Mutating a minibinder against a putative pre-16S rRNA nuclease

The target is a putative pre-16S rRNA nuclease from Actinomycetes, or possibly one domain of it. The binding site combines a helical surface with the neighboring loops, and the binder is a 94-residue miniprotein. Every structure and every effect on binding described here comes from computer prediction, and none has been measured.

Target sequence: MTALSRGVRLGVDVGQVRIGVARSDPHGVLATPLRTLAREQNPRSDAVPSDIVELAALVVEHEAVEVVVGLPVNLAGRHGPAAEHAKAYARQLADVIAPVPVTLTDERMSTVVASRRLAERGVRGKRQRAVVDQAAAVEILQSWLEAQRRRT

Starting binder sequence: NKLKMEVDYEKGELTLTSTRKFILLFVAKIRGELNDDIRISMRLPKRRSENPEEAEAELKIRVKLPEKKARKILKRIIKIAREVEEKMKAKEAQ

Predicted complex (target, then binder):
């Protein structure tokens, strides 16, 4: 049994203001940075939020076979309101990109995650914040890919 | 399903209706054109196809600039939409 089917996967770090995106190679070995998207604030209820449209466009452009969305944990190591927002985001995305699956995976607390939280508070410049967001997405996707390989 | 386009140069608006796949490929193509003055919104129709990949979608593009500039931009965007349409038809023929 192969642990992973072949195909590009995208990894997604859902932030309050920005969305970090990473992609894998078709063999699921290495995750690399792809894009940072600006999250639409106060989207119209009858329209797909623009960041979800852009992310869906990346899915089609890269012919992704799966999208992996990070499910954040709070400092106590549990799922809180941020996790509920990520779940809702994943459901909205899944509606737009069907039948491409969206998979939720627990985020690990790490230096990358801590740096992203500092960037969200405006501690660093705009370009540095984008790099941190993409790095978090890379860590989410890379950790998930490695976990899949261990299940063989 | 064929690409349908409706343009309103006075309002600076373009509406595209096509398959969801076409709309998303088109968005990927014009991503670099978008900014504070050129915005998009996408809607999924209430009537759904049994095949999600063939489902229709509507994309509205709004250019918030004076009519003369908006017209130029929309004409370029329409040309891109036609190019994407032709590329997709060539790929399907293979």
């Amino acid at each position: 049994m192969t642990a992973l089917s072949r195909g590009v996967r995208l990894g997604v770090d859902v932030g309050q203001v920005r969305i970090g995106v990473a992609r894998s190679d078709p063999h699921g070995v290495l995750a690399t940075p792809l894009r940072t998207l600006a999250r639409e604030q106060n989207p119209r209820s009858d329209a797909v939020p623009s960041d979800i449209v852009e992310l869906a466009a990346l899915v089609v452009e890269h012919e992704a076979v799966e999208v992996v969305v990070g499910l954040p944990v709070n400092l106590a190591g549990r799922h809180g309101p941020a996790a509920e927002h990520a779940k809702a985001y994943a459901r909205q995305l899944a509606d737009v990109i069907a039948p491409v699956p969206v998979t939720l995976t627990d985020e690990r607390m790490s230096t990358v995650v801590a740096s992203r939280r500092l960037a969200e508070r405006g501690v660093r410049g705009k370009r540095q914040r984008a790099v941190v967001d993409q790095a978090a997405a890379v860590e989410i996707l890379q950790s998930w890919l490695e976990a899949q390989r261990r299940r063989t | 399903n064929k690409l349908k386009m409706e343009v309103d140069y006075e309002k600076g608006e373009l509406t595209l209706t096509s398959t969801r796949k076409f709309i998303l490929l088109f968005v990927a193509k014009i991503r670099g054109e978008l900014n504070d003055d050129i915005r998009i919104s996408m809607r999924l129709p209430k009537r759904r196809s049994e095949n999600p990949e063939e489902a229709e979608a509507e994309l509205k593009i709004r250019v918030k600039l004076p009519e003369k500039k908006a017209r130029k931009i929309l004409k370029r965007i329409i040309k891109i939409a036609r190019e994407v349409e032709e590329k997709m038809k060539a790929k399907e023929a293979q």

The binder's first helix lies against the target's Val53, Ala56, Ala57, Val60 and Glu61, with one end reaching toward Val96. Its third strand runs beside the target loop containing Asp46, Ala47 and Val48. Each design mutates the current lead, the best binder so far, which at first is the starting sequence.

The first design combines R20W and R43H. The binder's Arg20 hydrogen-bonds to the backbone of target Val96 and Ala98 and rests on Val96, while its Arg43 lies on target Asp46 and Ala47, forming a salt bridge with the aspartate. This variant is predicted to be a far worse binder than the current lead. Trp20 touches target Val60 instead, and His43 trades the salt bridge for a hydrogen bond to the Asp46 backbone. Either lost polar interaction could be responsible.

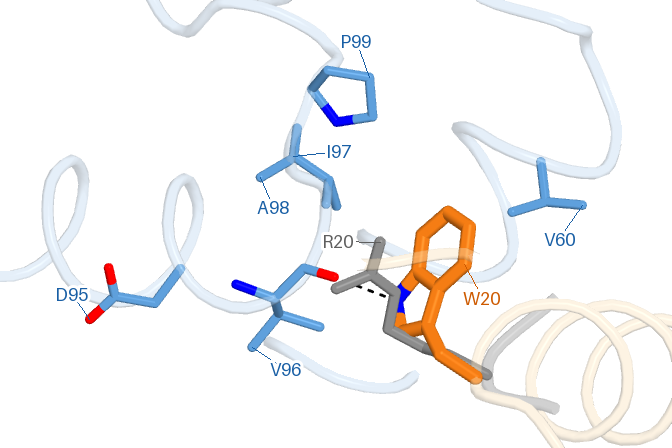
R20W near target Val60 and Asp95 through Pro99, with the old side chain gray, the new one orange and target residues blue. Each close-up shows one of several predicted models, with close polar atoms joined by dashes; a bond that most other predictions lack is treated as absent in the text.

E53D shortens the binder's Glu53, a loop residue that touches target Pro99. The variant is predicted to bind about as well, so the lead stays. Asp53 makes no lasting contact with the target, which suggests that the touch on Pro99 contributes little.

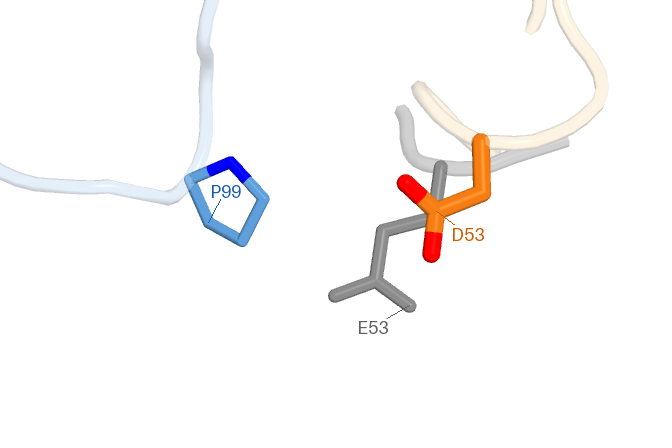
E53D beside target Pro99.

L25K puts a charge in place of the binder's Leu25, which lies against target Val60. Modelled binding strength seems level with the current lead. Lys25 still touches Val60, probably because the hydrocarbon stem of lysine can stand in for leucine while its charged tip reaches water.

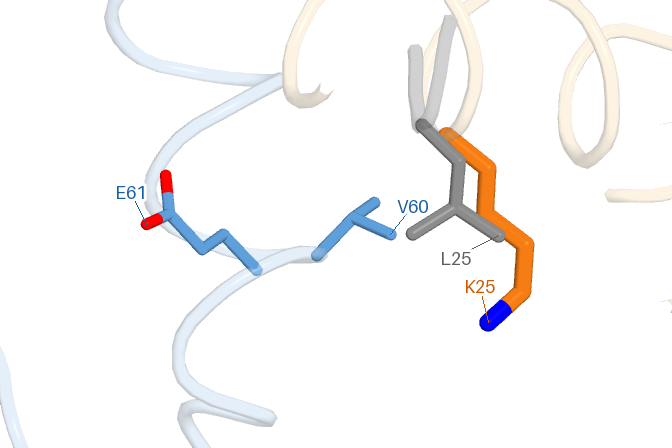
L25K with target Val60 and Glu61.

The next design pairs R31A with L44V. The binder's Arg31 sits near target Arg35, a like charge, and its Leu44 contacts target Val48 and Val96. The variant is computed to be as good a binder as the current lead. Ala31 only grazes Arg35 and Val44 only grazes Val48, while the binder's Leu34 and Ile40 settle against target Glu54 and Val53, respectively. Relief from repulsion may offset lost packing, or neither mutation may matter much.

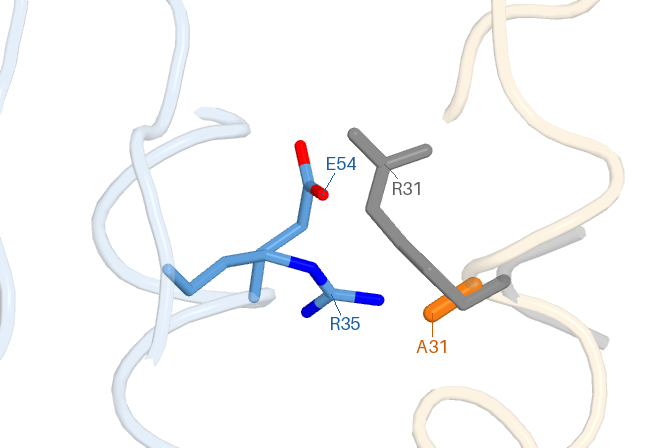
R31A with target Arg35 and Glu54.

L44W enlarges that same binder leucine, which contacts target Val48 and Val96. The variant is expected to bind worse. Trp44 keeps both partners and adds target Asp95, but the binder's Arg43 loses its contact with Ala47. The bulky ring may displace the adjoining strand, so touching more of the target need not mean fitting it better.

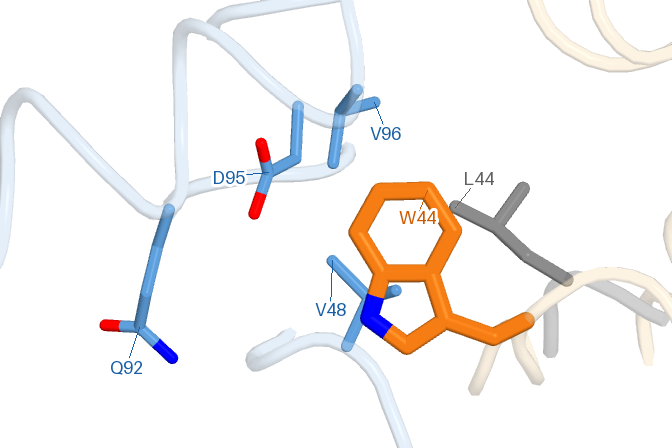
L44W among target Val48, Gln92, Asp95 and Val96.

L24W replaces the binder's Leu24, which sits in the first helix over target Ala56, Ala57 and Val60. Predicted binding strength is far lower than for the current lead. The complex has no reliable arrangement, so new contacts cannot be read from it. Small target side chains let a helix approach closely here, and tryptophan plausibly does not fit in the gap.

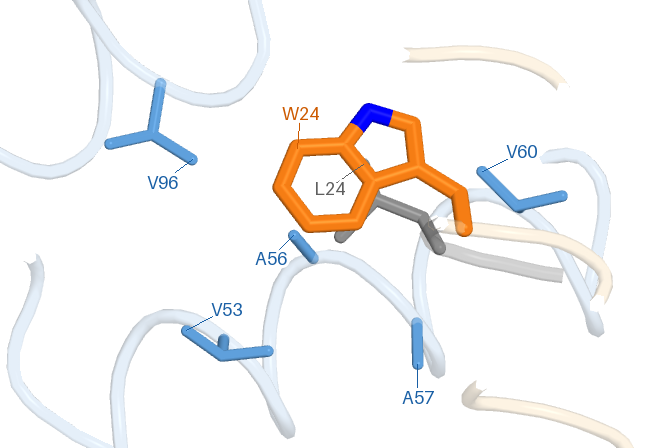
L24W with target Val53, Ala56, Ala57, Val60 and Val96.

I40F and E53L come together. The binder's Ile40, in the third strand, only brushes target Val53, and its Glu53 touches target Pro99. This variant is predicted to be a better binder and becomes the current lead. Phe40 lies against target Ser50 and Val53, while Leu53 makes only glancing contact with target Val60, Val96 and Ala98. The binder's Arg20 also shifts a backbone hydrogen bond from target Ala98 to Asp95. The ring may fill space that isoleucine leaves open, although neither mutation is tested alone.

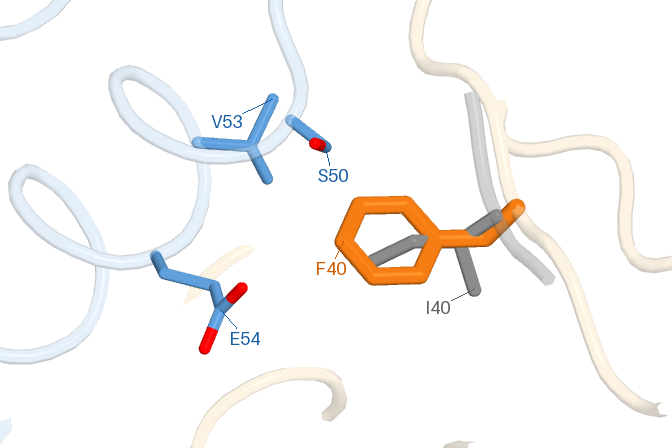
I40F with target Ser50, Val53 and Glu54.

G32N adds a side chain at the binder's Gly32, a first-helix position with no persistent target contact. The variant is computed to bind better, and it becomes the current lead, carrying I40F and E53L with it. Asn32 hydrogen-bonds to target Glu61. The binder's Val27 and Arg31 now reach target Glu54, its Ala28 meets Ala57, and Arg31 leaves the like-charged Arg35. A salt bridge between binder Lys91 and target Glu63 is lost. The new hydrogen bond likely helps seat the helix along the target.

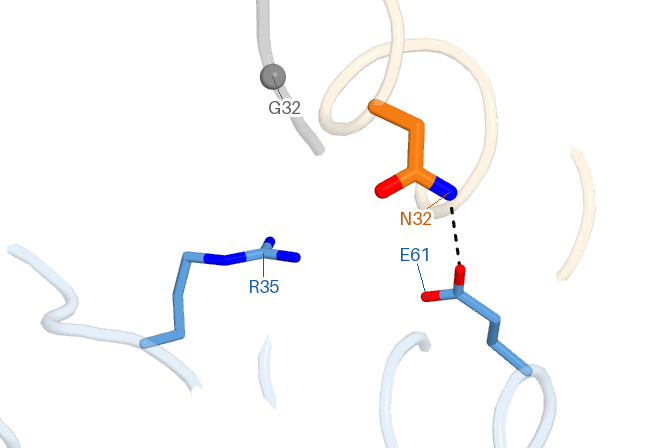
G32N with target Arg35 and Glu61, the old binder laid onto the new pose.

R43K exchanges one positive residue for another. The binder's Arg43 forms a salt bridge with target Asp46, touches Ala47 and lies near the like charge of Arg44. Predicted binding strength seems level with the current lead, which is retained. Lys43 reproduces all of these interactions, so either long, positive side chain appears to serve.

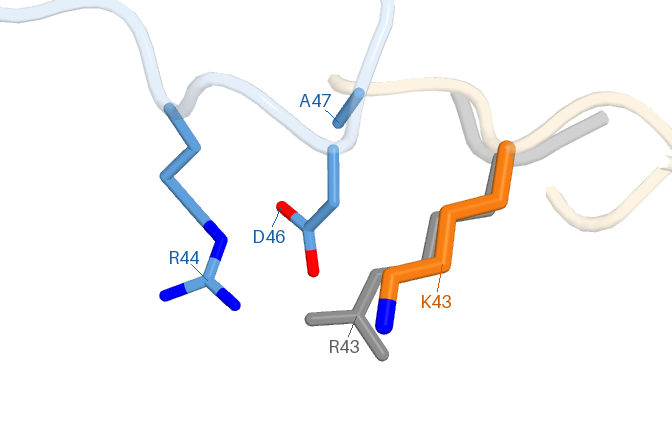
R43K with target Arg44, Asp46 and Ala47.

F40N and M42V both alter the third strand. In the current lead, the binder's Phe40 makes backbone hydrogen bonds with target Ser50 and covers Ser50, Val53 and Glu54. Its Met42 pairs backbone to backbone with target Val48 and contacts Val48 and Val53. The variant is modelled as a far worse binder. Asn40 makes no steady contact, and Val42 keeps the backbone bond but packs only against Val53. The first helix also loses contacts with target Glu54 and Ala57. Losing nonpolar bulk probably loosens both strand and helix, though the mutations' shares cannot be separated.

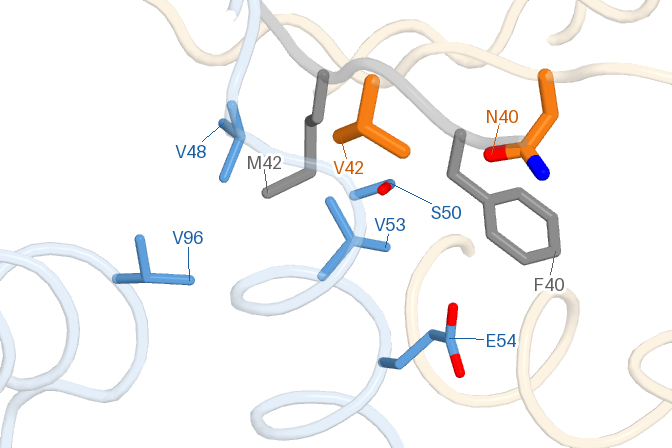
F40N and M42V with target Val48, Ser50, Val53, Glu54 and Val96.

K60L changes the binder's Lys60, which lies in the fourth strand and has no regular contact with the target. The variant is expected to bind about as well. Leu60 stays clear of the target too. A salt bridge between binder Arg39 and target Glu40 disappears, apparently at little cost.

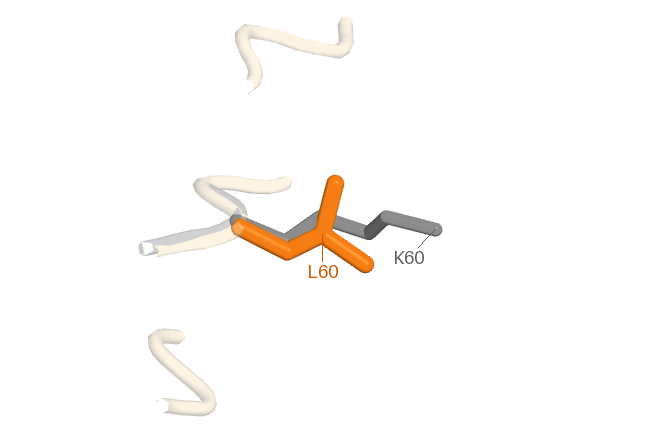
K60L, with no target residue close enough to be drawn.

L24N puts a polar side chain in place of the binder's Leu24, over target Ala56, Ala57 and Val60. Computed binding strength is far lower than for the current lead. Asn24 touches only Val60, and the binder's Arg20 loses its hydrogen bond to target Asp95. An amide gives up favorable contact with water when it is covered, and this nonpolar patch probably offers nothing in return.

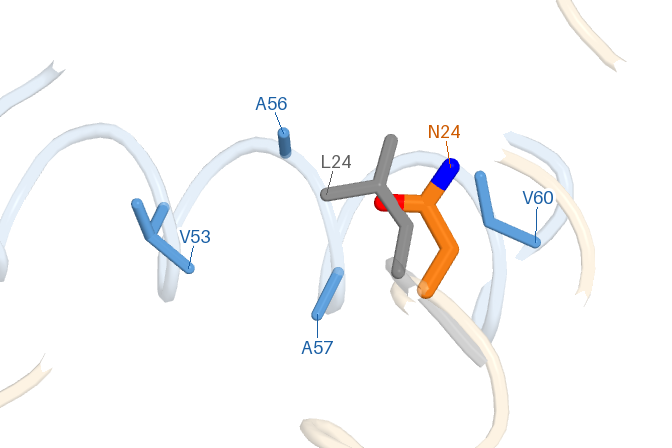
L24N with target Val53, Ala56, Ala57 and Val60.

F40P replaces the binder's Phe40, with its backbone bonds to target Ser50 and its contacts on Ser50, Val53 and Glu54. The variant is predicted to be a worse binder than the current lead. Pro40 merely touches Ser50. In the first helix, Asn32 loses its bond to target Glu61, and Val27 and Arg31 leave Glu54. Proline has neither a backbone NH to donate nor the reach of phenylalanine, and both shortcomings likely matter.

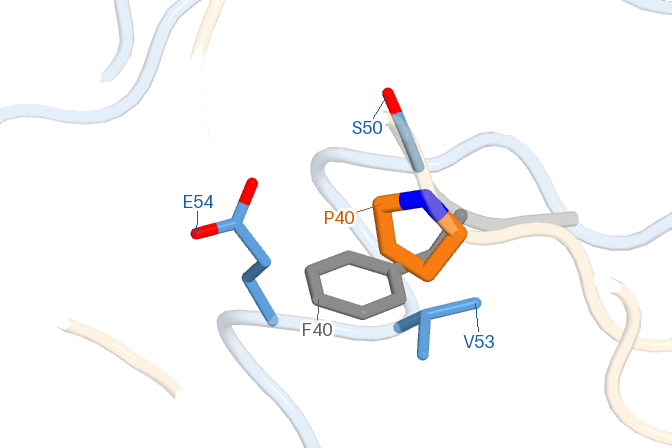
F40P with target Ser50, Val53 and Glu54.

R20K is combined with F22A. The binder's Arg20 hydrogen-bonds to the backbone of target Asp95 and Val96, while its Phe22 has no stable contact. The variant is predicted to bind about as well, leaving the lead unchanged. Lys20 keeps the bond to Val96, and Ala22 stays off the target. Elsewhere, binder Asn32 gains a hydrogen bond to target Arg35, and binder Leu44 leaves target Val48. The ring at position 22 seems dispensable for the interface.

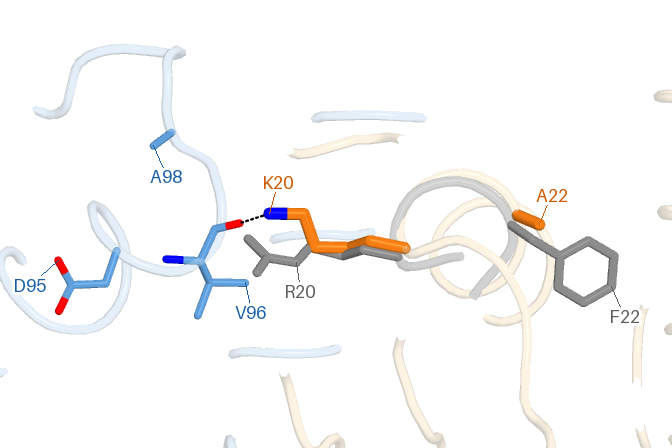
R20K and F22A with target Asp95, Val96 and Ala98.

R20K then appears alone, replacing the arginine that bonds to the backbone of target Asp95 and Val96. Modelled binding strength again seems level with the current lead. Lys20 bonds only to Val96, which suggests that a positive donor reaching this backbone is enough and that the Asp95 bond is optional.

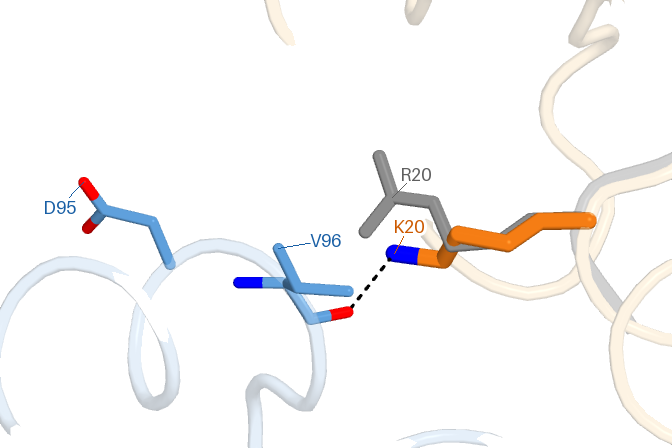
R20K with target Asp95 and Val96.

Another design joins R20L and V27K. The binder's Arg20 makes those same backbone bonds, and its Val27 nestles against target Val53, Glu54 and Ala57. The variant is computed to be a far worse binder than the current lead. The binder shifts on the target, leaving Leu20 just brushing Val96 and Lys27 touching only Val53, and binder Asn32 loses its bond to Glu61. Leucine's side chain cannot donate a hydrogen bond, and lysine brings length and charge to a close-packed spot, so either could be the cause.

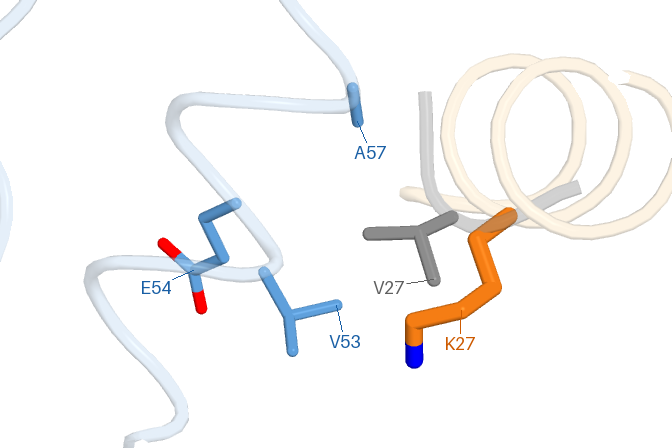
V27K with target Val53, Glu54 and Ala57.

V27N swaps the binder's Val27, against target Val53, Glu54 and Ala57, for a polar residue of similar size. The variant is expected to bind far worse. No dependable placement of the binder emerges. Because the size hardly changes, the likely requirement at this position is a nonpolar surface.

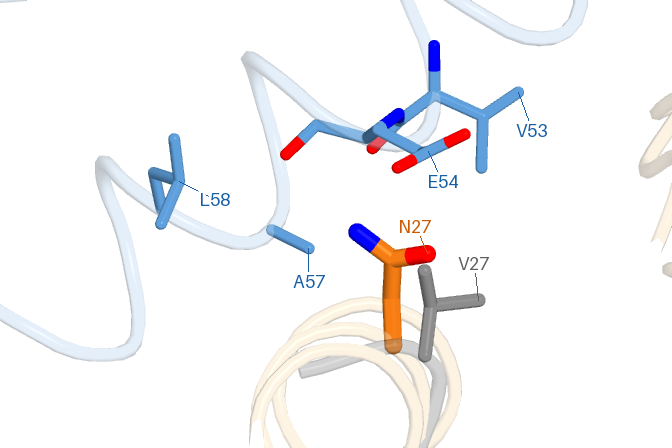
V27N with target Val53, Glu54, Ala57 and Leu58, the variant laid onto the earlier design's pose.

L24A comes with A28K. The binder's Leu24 covers target Ala56, Ala57 and Val60, and its Ala28 touches target Ala57 and Glu61. Predicted binding strength seems level with the current lead, so the pair is not adopted. Ala24 still contacts Ala57 and Val60, and Lys28 forms a salt bridge with Glu61, while binder Leu25 and Val27 lose touch with target Val60 and Val53, respectively. Alanine may be tolerated because it is nonpolar and crowds nothing, or the new salt bridge may compensate for lost packing.

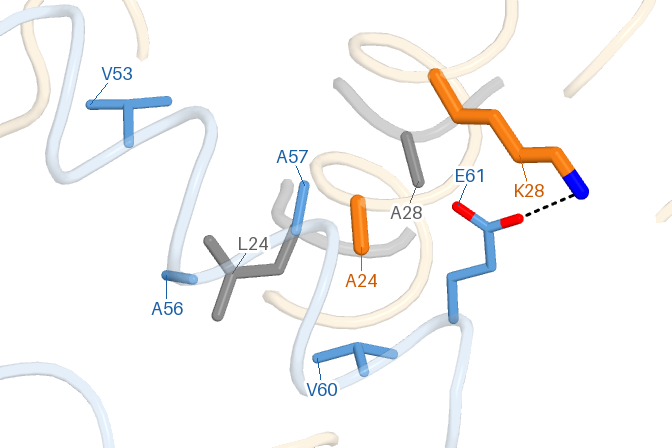
L24A and A28K with target Val53, Ala56, Ala57, Val60 and Glu61.

The best design overall carries G32N, I40F and E53L. It is predicted to bind better than the starting sequence, and its modelled interface is a confident one.

Final binder sequence: NKLKMEVDYEKGELTLTSTRKFILLFVAKIRNELNDDIRFSMRLPKRRSENPLEAEAELKIRVKLPEKKARKILKRIIKIAREVEEKMKAKEAQ

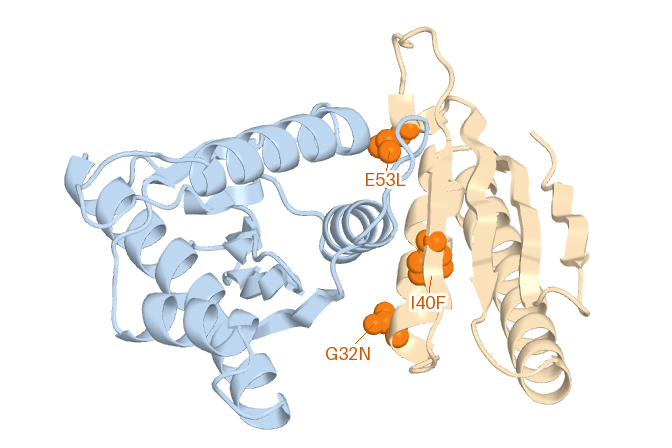
The final complex, with the target pale blue, the binder pale orange and side chains that differ from the start as orange spheres.

The predictions favor a binder that covers the target's Val53, Ala56, Ala57 and Val60 with modest nonpolar side chains, here Leu24 and Val27. Asparagine is strongly disfavored at both positions, as is tryptophan at 24, whereas Ala24 is tolerated in company with Lys28. Alongside the helix, they favor a strand that pairs with the backbone of target Val48 and Ser50 and lays larger nonpolar groups, Phe40 and Met42, against Val53. Proline at binder position 40, the Asn40 and Val42 combination, and tryptophan at 44 are best avoided.

Around this core, the predictions favor polar partners matched to the target: asparagine at binder position 32 for Glu61, arginine or lysine at 20 for the Val96 backbone, and arginine or lysine at 43 for Asp46. The need for positive residues at 20 and 43 is less certain, since each loses its charge only alongside another mutation. Binder positions 22, 25, 53 and 60 appear to leave more room for choice.